# Mutating a nanobody against a Psychrilyobacter DUF1413 protein

The starting design was a nanobody that set all three CDRs and part of its framework against a DUF1413 domain-containing protein from Psychrilyobacter, covering the end of a helix, a strand and nearby loops.

Target: MEAYLEVALKEIKQLKSGENFTLQELFKNYEWESLDIMKRTTLERMFLHAVESGEAQGIIILKKNQEGQQVYQKE

Starting nanobody: QVQLQESGGGLVQPGGSLRLSCAASGFVFSVVQYRWYRQAPGEEREFVAFIAVGYGTTNYADSVKGRFTISRDNGKNTLYLQMNSLKPEDTAVYFCVANMRSVNPSWGQGTQVTVSS

Predicted structure:
């Protein structure tokens, strides 16, 4: 799971200012589809914690989308 | 759910200092981060400073590092921005912002800071 978190933390550095995203959107389809629901839930919690603590710098927390996914914005 | 009110802005000469305050009220328990942003006339809002609630982690824009300090008073639910060595380019409306989980950020109305001779 830490390798997946490191991928996410790397991908957010490539985003443009103002870009909205979900954790799922940081992965290629085949990468995300390889994770079962429990692993996806764990990764969601890990990423949110990284954002809240300031480890993932420059990320704003937004409201969830209609699908119930946590939405973020690159500063 | 969270209301923010900035104060402490004003006119100051270059090299001077100001301390901005941001009083938070409402469901302040839900706030996980605070930020300061600023906006000069005709420009987009610019990140200034960040603080993580509970963790105490801070981060600053390069343009203000070493001159500005973000801090909190937990007992008063108040956020501060100490601004030292002020420059004309620091002239802007300063906004405090509260971030919560799963909801959009709350913004204050802003306080004007003007640095001029």
């Amino acid at each position: 799971m830490e390798a997946y978190l490191e991928v996410a933390l790397k991908e957010i550095k490539q985003l443009k200012s103002g870009e909205n995203f979900t954790l799922q959107e940081l992965f290629k389809n085949y990468e995300w589809e390889s994770l079962d629901i429990m692993k996806r839930t764990t990764l969601e919690r890990m990423f949110l914690h990284a954002v809240e603590s300031g480890e993932a710098q420059g990320i704003i927390i937004l409201k969830k989308n209609q699908e119930g996914q946590q939405v973020y914005q690159k500063e | 759910q969270v209301q923010l009110q900035e104060s402490g802005g004003g006119l100051v000469q270059p090299g001077g200092s100001l301390r901005l305050s941001c009083a938070a009220s409402g469901f302040v328990f839900s706030v996980v981060q605070y930020r300061w942003y600023r906006q000069a006339p005709g420009e987009e809002r610019e990140f200034v400073a960040f603080i993580a609630v509970g963790y105490g982690t801070t981060n600053y824009a390069d343009s203000v590092k070493g001159r500005f300090t973000i801090s909190r008073d937990n007992g008063k639910n108040t956020l501060y921005l100490q601004m030292n060595s002020l420059k004309p380019e620091d002239t802007a409306v300063y906004f405090c912002v509260a971030n919560m989980r799963s909801v959009n950020p709350s913004w204050g109305q802003g306080t004007q800071v003007t640095v001029s001779s």

With each chain numbered sequentially, the binder's V32, Q33, A52, Y55 and T57 met the target helix between H49 and S53. Binder R35, Y37 and F47 gathered around target E75. In CDR3, R101 formed a salt bridge with target E52, while S102, N104 and P105 lay along the target's I60 to K64 stretch.

All structures and outcomes here came from computed predictions of the interface, and no affinity was measured. Each round mutated the incumbent, the best design up to that point.

## Round 1: R35E+F50T

R35E+F50T was a far poorer predicted binder, with no reliable placement on the target. R35 had hydrogen-bonded to the target's I59 backbone and paired with its E75, while F50 rested on target G54. Facing one glutamate with another was probably unfavorable, though losing the ring could also have mattered.

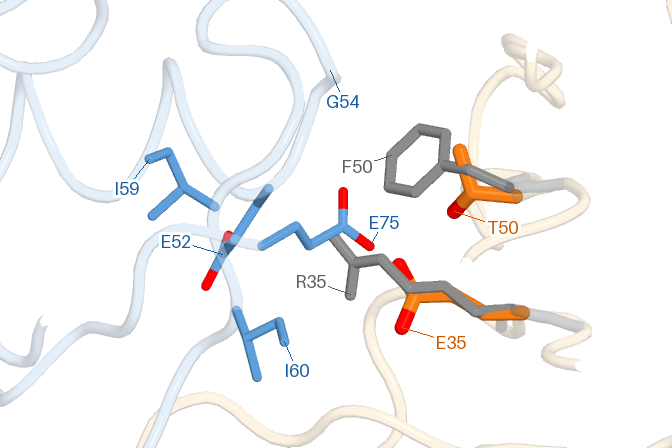
R35E+F50T laid onto the incumbent's pose near target G54, I59 and E75, with old side chains gray, new ones orange and target residues blue. Only one of the repeated predictions is pictured each time, with dashes for its possible hydrogen bonds; the text follows the consensus of the predictions, so the two can differ.

## Round 2: V103W+N104D

V103W+N104D also gave a much poorer predicted binder. The tryptophan only grazed the target, and D104 kept the asparagine's contacts with target K63. However, neighboring S102 lost its packing against target K64 and its hydrogen bonds to Q70, suggesting that one or both mutations had disturbed CDR3.

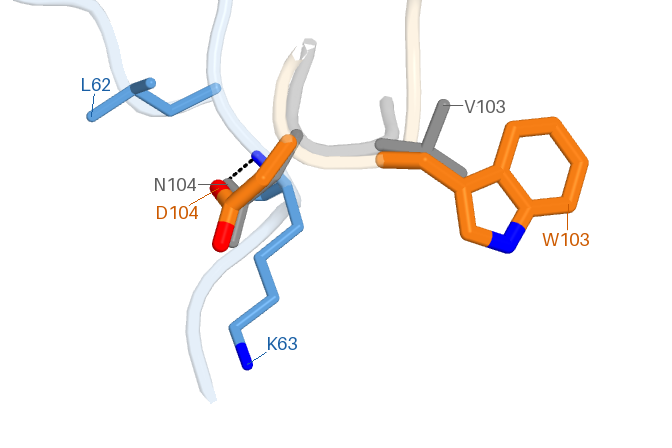
V103W+N104D beside target L62 and K63.

## Round 3: S102V

S102V alone made a far poorer predicted binder. Valine merely brushed target K63 and K64 and lost serine's hydrogen bonds to target Q70. The binder's R101 backbone picked up a bond to Q70, apparently too little to replace a small polar residue there.

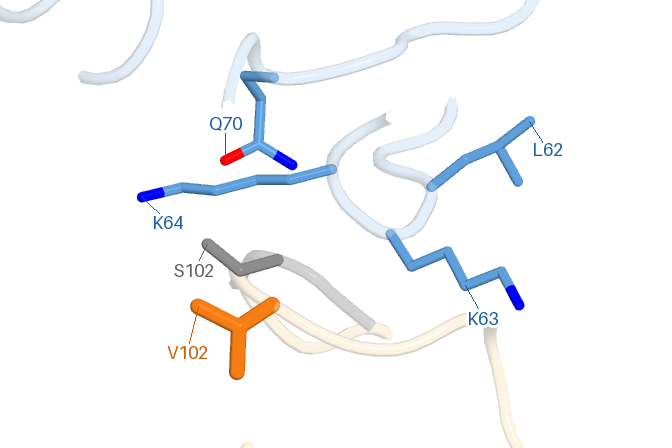
S102V near target K63, K64 and Q70.

## Round 4: R35M+A52H

With R35M+A52H, the nanobody was a much poorer predicted binder and had no dependable pose. Methionine could supply neither arginine's salt bridge nor its side-chain hydrogen bond, and histidine added bulk where alanine had touched target S53. Either could have been responsible.

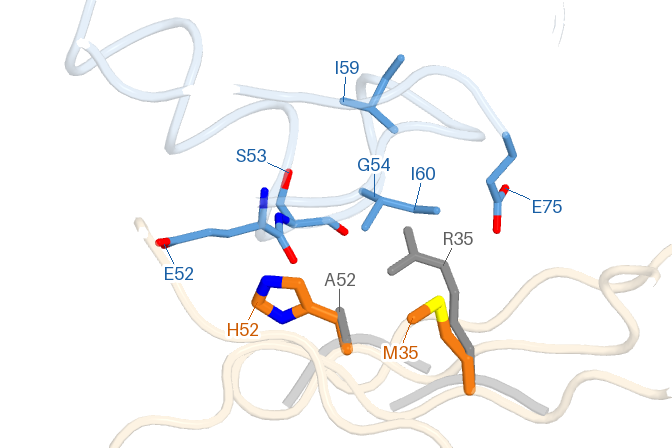
R35M+A52H overlaid on the incumbent's pose, with target S53, I59 and E75.

## Round 5: R35Y+Y55M

R35Y+Y55M produced a far poorer predicted binder whose position was uncertain. It removed both the charge facing target E75 and the tyrosine that had packed against and hydrogen-bonded to target H49. Acidic, aliphatic and aromatic replacements for binder R35 had now all fared badly, which suggested a role for arginine, although each came with a second mutation.

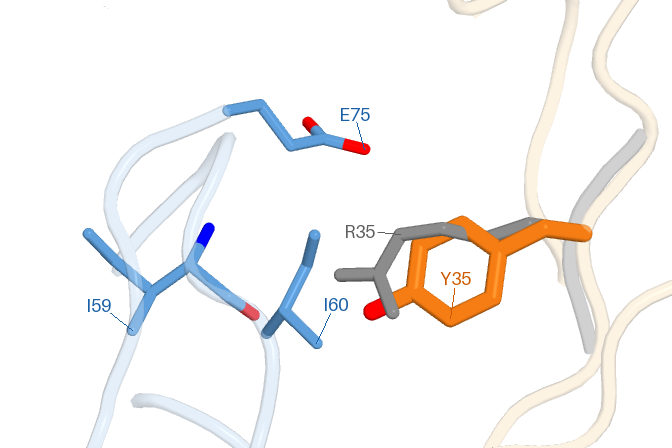
R35Y laid onto the incumbent's pose beside target I59, I60 and E75.

## Round 6: F50D+N59Q

The F50D+N59Q variant was a much poorer predicted binder and could not be placed with confidence. Binder N59 had only skimmed target Q57, so the likelier cause was exchanging the ring over target G54 for a carboxylate, which is costly to bury. The two effects were not separated.

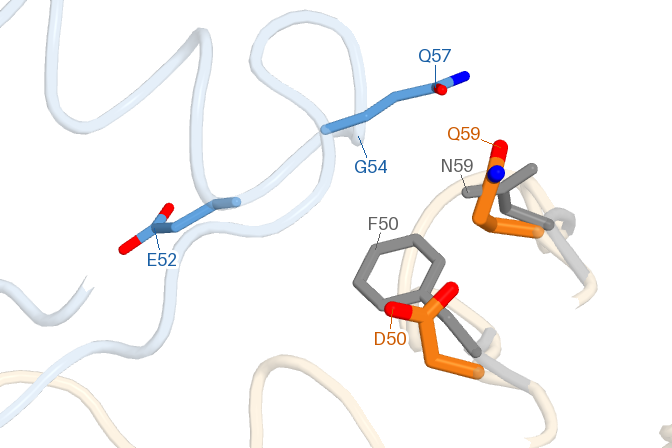
F50D+N59Q overlaid on the incumbent's pose near target E52, G54 and Q57.

## Round 7: A52Y

A52Y was a better predicted binder and became the incumbent. Where alanine had touched target S53, tyrosine packed against V51, E52 and I61 and hydrogen-bonded to the I59 backbone.

The pose shifted too. Binder V32 moved from target E52 to I61, and binder Q33 traded hydrogen bonds to the target backbone at V51 and E52 for ones at I59 and I61. The larger side chain seemed to bridge helix and strand, covering nonpolar surface beyond alanine's reach.

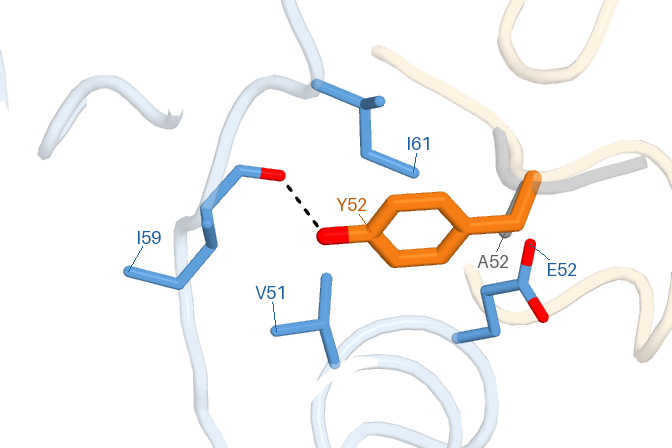
A52Y among target V51, E52, I59 and I61, with the old binder laid onto the new pose.

## Round 8: V103F+P105V

Adding V103F+P105V gave a far poorer predicted binder with no trustworthy pose. V103 and P105 had made only glancing contact with target K63 and L62, respectively, so lost contacts explained little. Added bulk or the loss of proline's rigidity may have reshaped CDR3.

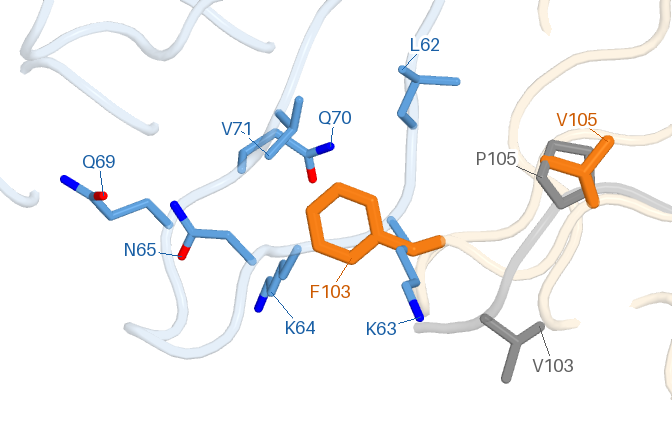
V103F+P105V laid onto the incumbent's pose near target L62, K63, K64 and Q70.

## Round 9: G54N

G54N made a better predicted binder and was carried forward with A52Y. The binder's glycine had made no consistent contact, whereas asparagine packed against target E52 and hydrogen-bonded to it. A neutral amide is a natural donor for glutamate, which plausibly accounted for the gain.

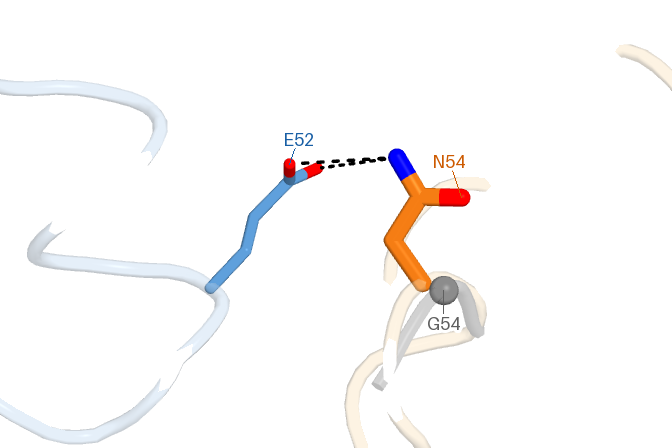
G54N beside target E52.

## Round 10: F29S+M100S

F29S+M100S yielded a better predicted binder, and both mutations joined the incumbent. Binder position 29 had no steady contact before or after. M100 had brushed target L62 and K63, while S100 made a main-chain hydrogen bond with the K63 backbone. A smaller side chain may have let the backbones approach, but a contribution from F29S could not be excluded.

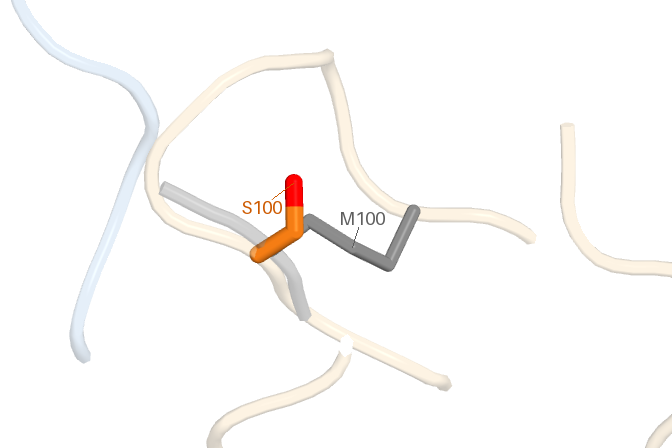
M100S, with no target residue close enough to be drawn.

## Round 11: S102P

S102P was a much poorer predicted binder, without a convincing pose. By now S102 only grazed target K63, so its contacts did not explain the drop. Proline restricts the backbone and removes its amide hydrogen, which may have upset the neighboring main-chain bonds to the target.

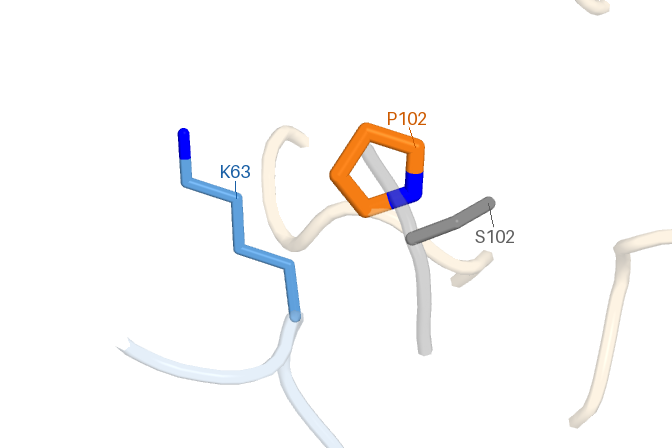
S102P overlaid on the incumbent's pose near target K63.

## Round 12: S100Y+R101L

S100Y+R101L gave a poorer predicted binder. Y100 lost the backbone bond to target K63. L101 kept the backbone bond to target K64 and the packing on Q70, and hydrogen-bonded to Q70 through its main chain. It also removed a positive charge near K64, and binder F50 gained contact with target I60. The lost K63 bond seemed the likeliest cost, though neither mutation was tested alone.

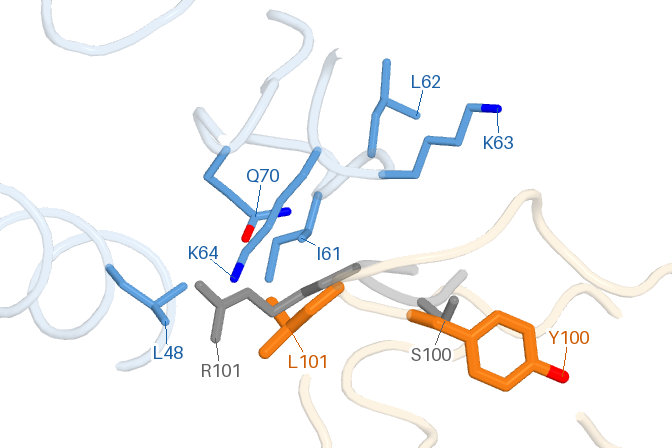
S100Y+R101L near target I61, L62, K63, K64 and Q70.

## Round 13: R101W

R101W left a far poorer predicted binder that could not be reliably positioned. Despite the like charge of target K64 nearby, R101 had paired backbones with it, and had both packed against and hydrogen-bonded to target Q70. A broad, rigid indole perhaps could not fit where the flexible arginine had.

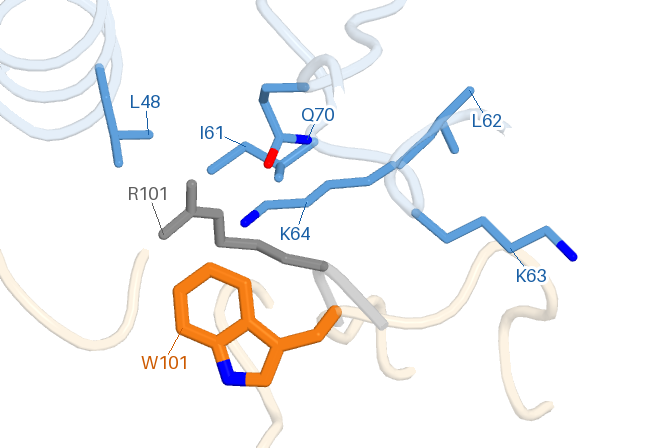
R101W laid onto the incumbent's pose near target L48, K64 and Q70.

## Round 14: Y52F

Y52F was a comparable predicted binder, so the incumbent kept its tyrosine. Phenylalanine preserved the packing against target V51, E52 and I61 but lost the hydrogen bond to the I59 backbone. This implied that the ring supplied most of the benefit and the hydroxyl little.

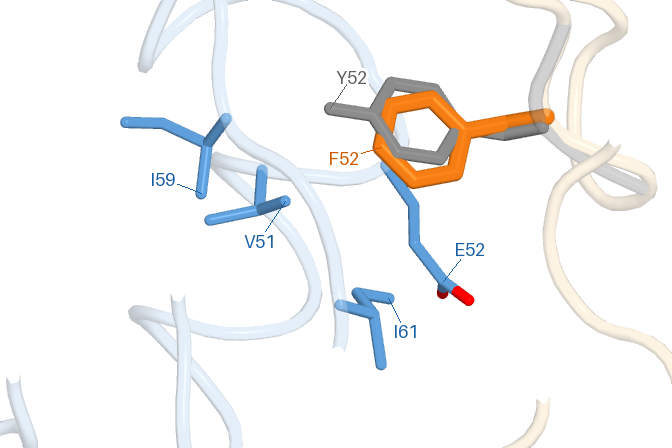
Y52F among target V51, E52, I59 and I61.

## Round 15: Y52R

Y52R was a much poorer predicted binder, with no well-defined pose. Although arginine could in principle pair with target E52, it replaced a ring lying against the target's nonpolar V51 and I61. That patch appeared to favor an aromatic face over a long, charged side chain.

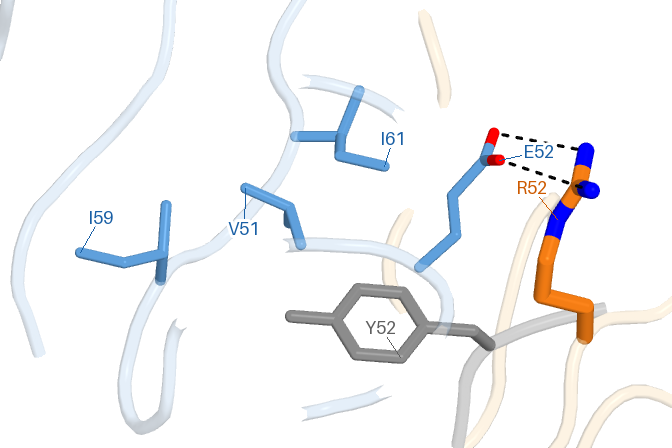
Y52R with target V51, E52, I59 and I61.

## Round 16: F50Y

F50Y produced a far poorer predicted binder. Phenylalanine had lain against target G58 and I59, whereas tyrosine gave up that packing and hydrogen-bonded to target Q57. Binder R101 also lost its bond to target Q70. Accommodating the hydroxyl apparently cost more than the new hydrogen bond returned.

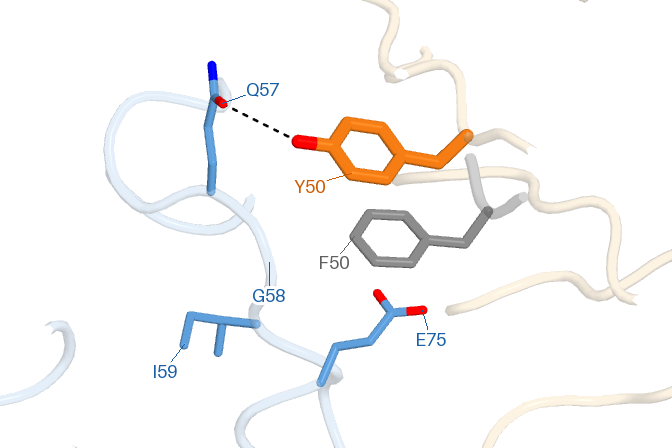
F50Y near target Q57, G58, I59 and E75.

## Round 17: N104W

N104W was about as good a predicted binder as the incumbent and was not retained. Asparagine and tryptophan both packed against target K63, suggesting that this position had room for bulk but gained little from it.

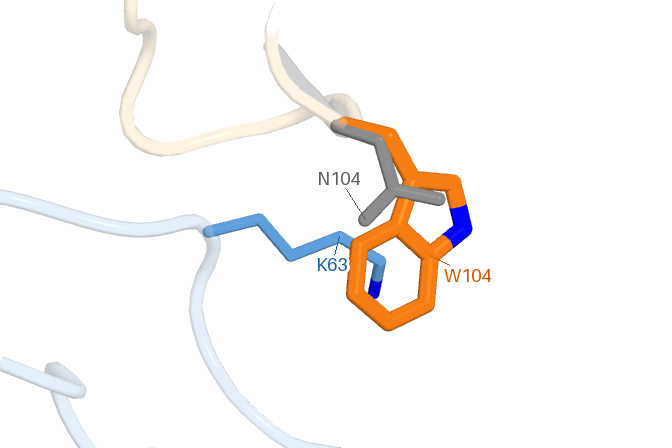
N104W beside target K63.

## Round 18: P105R

P105R made a much poorer predicted binder that lacked a credible pose. Proline's faint contact with target L62 hardly explained this. Since both variants that removed it fared badly, it may have been holding CDR3 in shape.

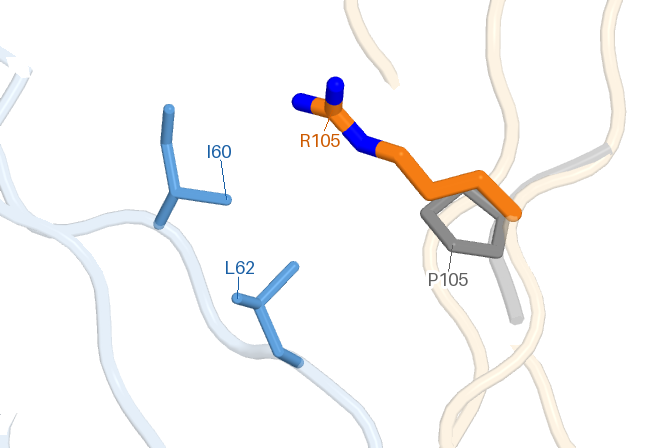
P105R overlaid on the incumbent's pose near target I60 and L62.

## The resulting design: F29S+A52Y+G54N+M100S

The best design overall carried F29S+A52Y+G54N+M100S. It was a far better predicted binder than the starting nanobody, with a confidently modelled interface.

Final nanobody: QVQLQESGGGLVQPGGSLRLSCAASGFVSSVVQYRWYRQAPGEEREFVAFIYVNYGTTNYADSVKGRFTISRDNGKNTLYLQMNSLKPEDTAVYFCVANSRSVNPSWGQGTQVTVSS

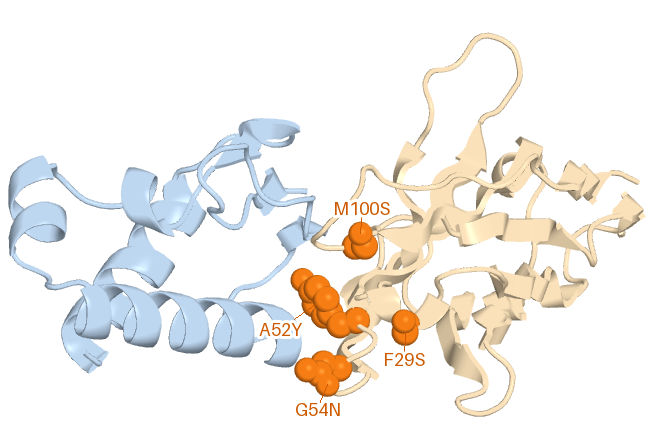
The whole final complex, with the target pale blue, the binder pale orange and side chains that differ from the start as orange spheres.

## What this target wants from a binder

The predictions favored an aromatic ring, tyrosine or phenylalanine, at binder position 52 against target V51, E52 and I61. Beside it, they favored asparagine at binder position 54 for target E52, and phenylalanine at 50 over target G58 and I59. Binder Y55 and T57 covered more of the helix, while Y37 and F47 met target E75.

Much of the remaining recognition involved the target's backbone, which binder Q33, N99, S100 and R101 hydrogen-bonded between I59 and K64. The favored CDR3 had small serines at 100 and 102, a flexible arginine at 101 and proline at 105, while 104 accepted asparagine or tryptophan.

Among single binder mutations, the predictions disfavored arginine at 52 or 105, tyrosine at 50, tryptophan at 101, and valine or proline at 102. Replacing R35, which ended up against target I60, or enlarging V103 also looked unfavorable, but that evidence came only from paired mutations and, for R35, only from the starting pose.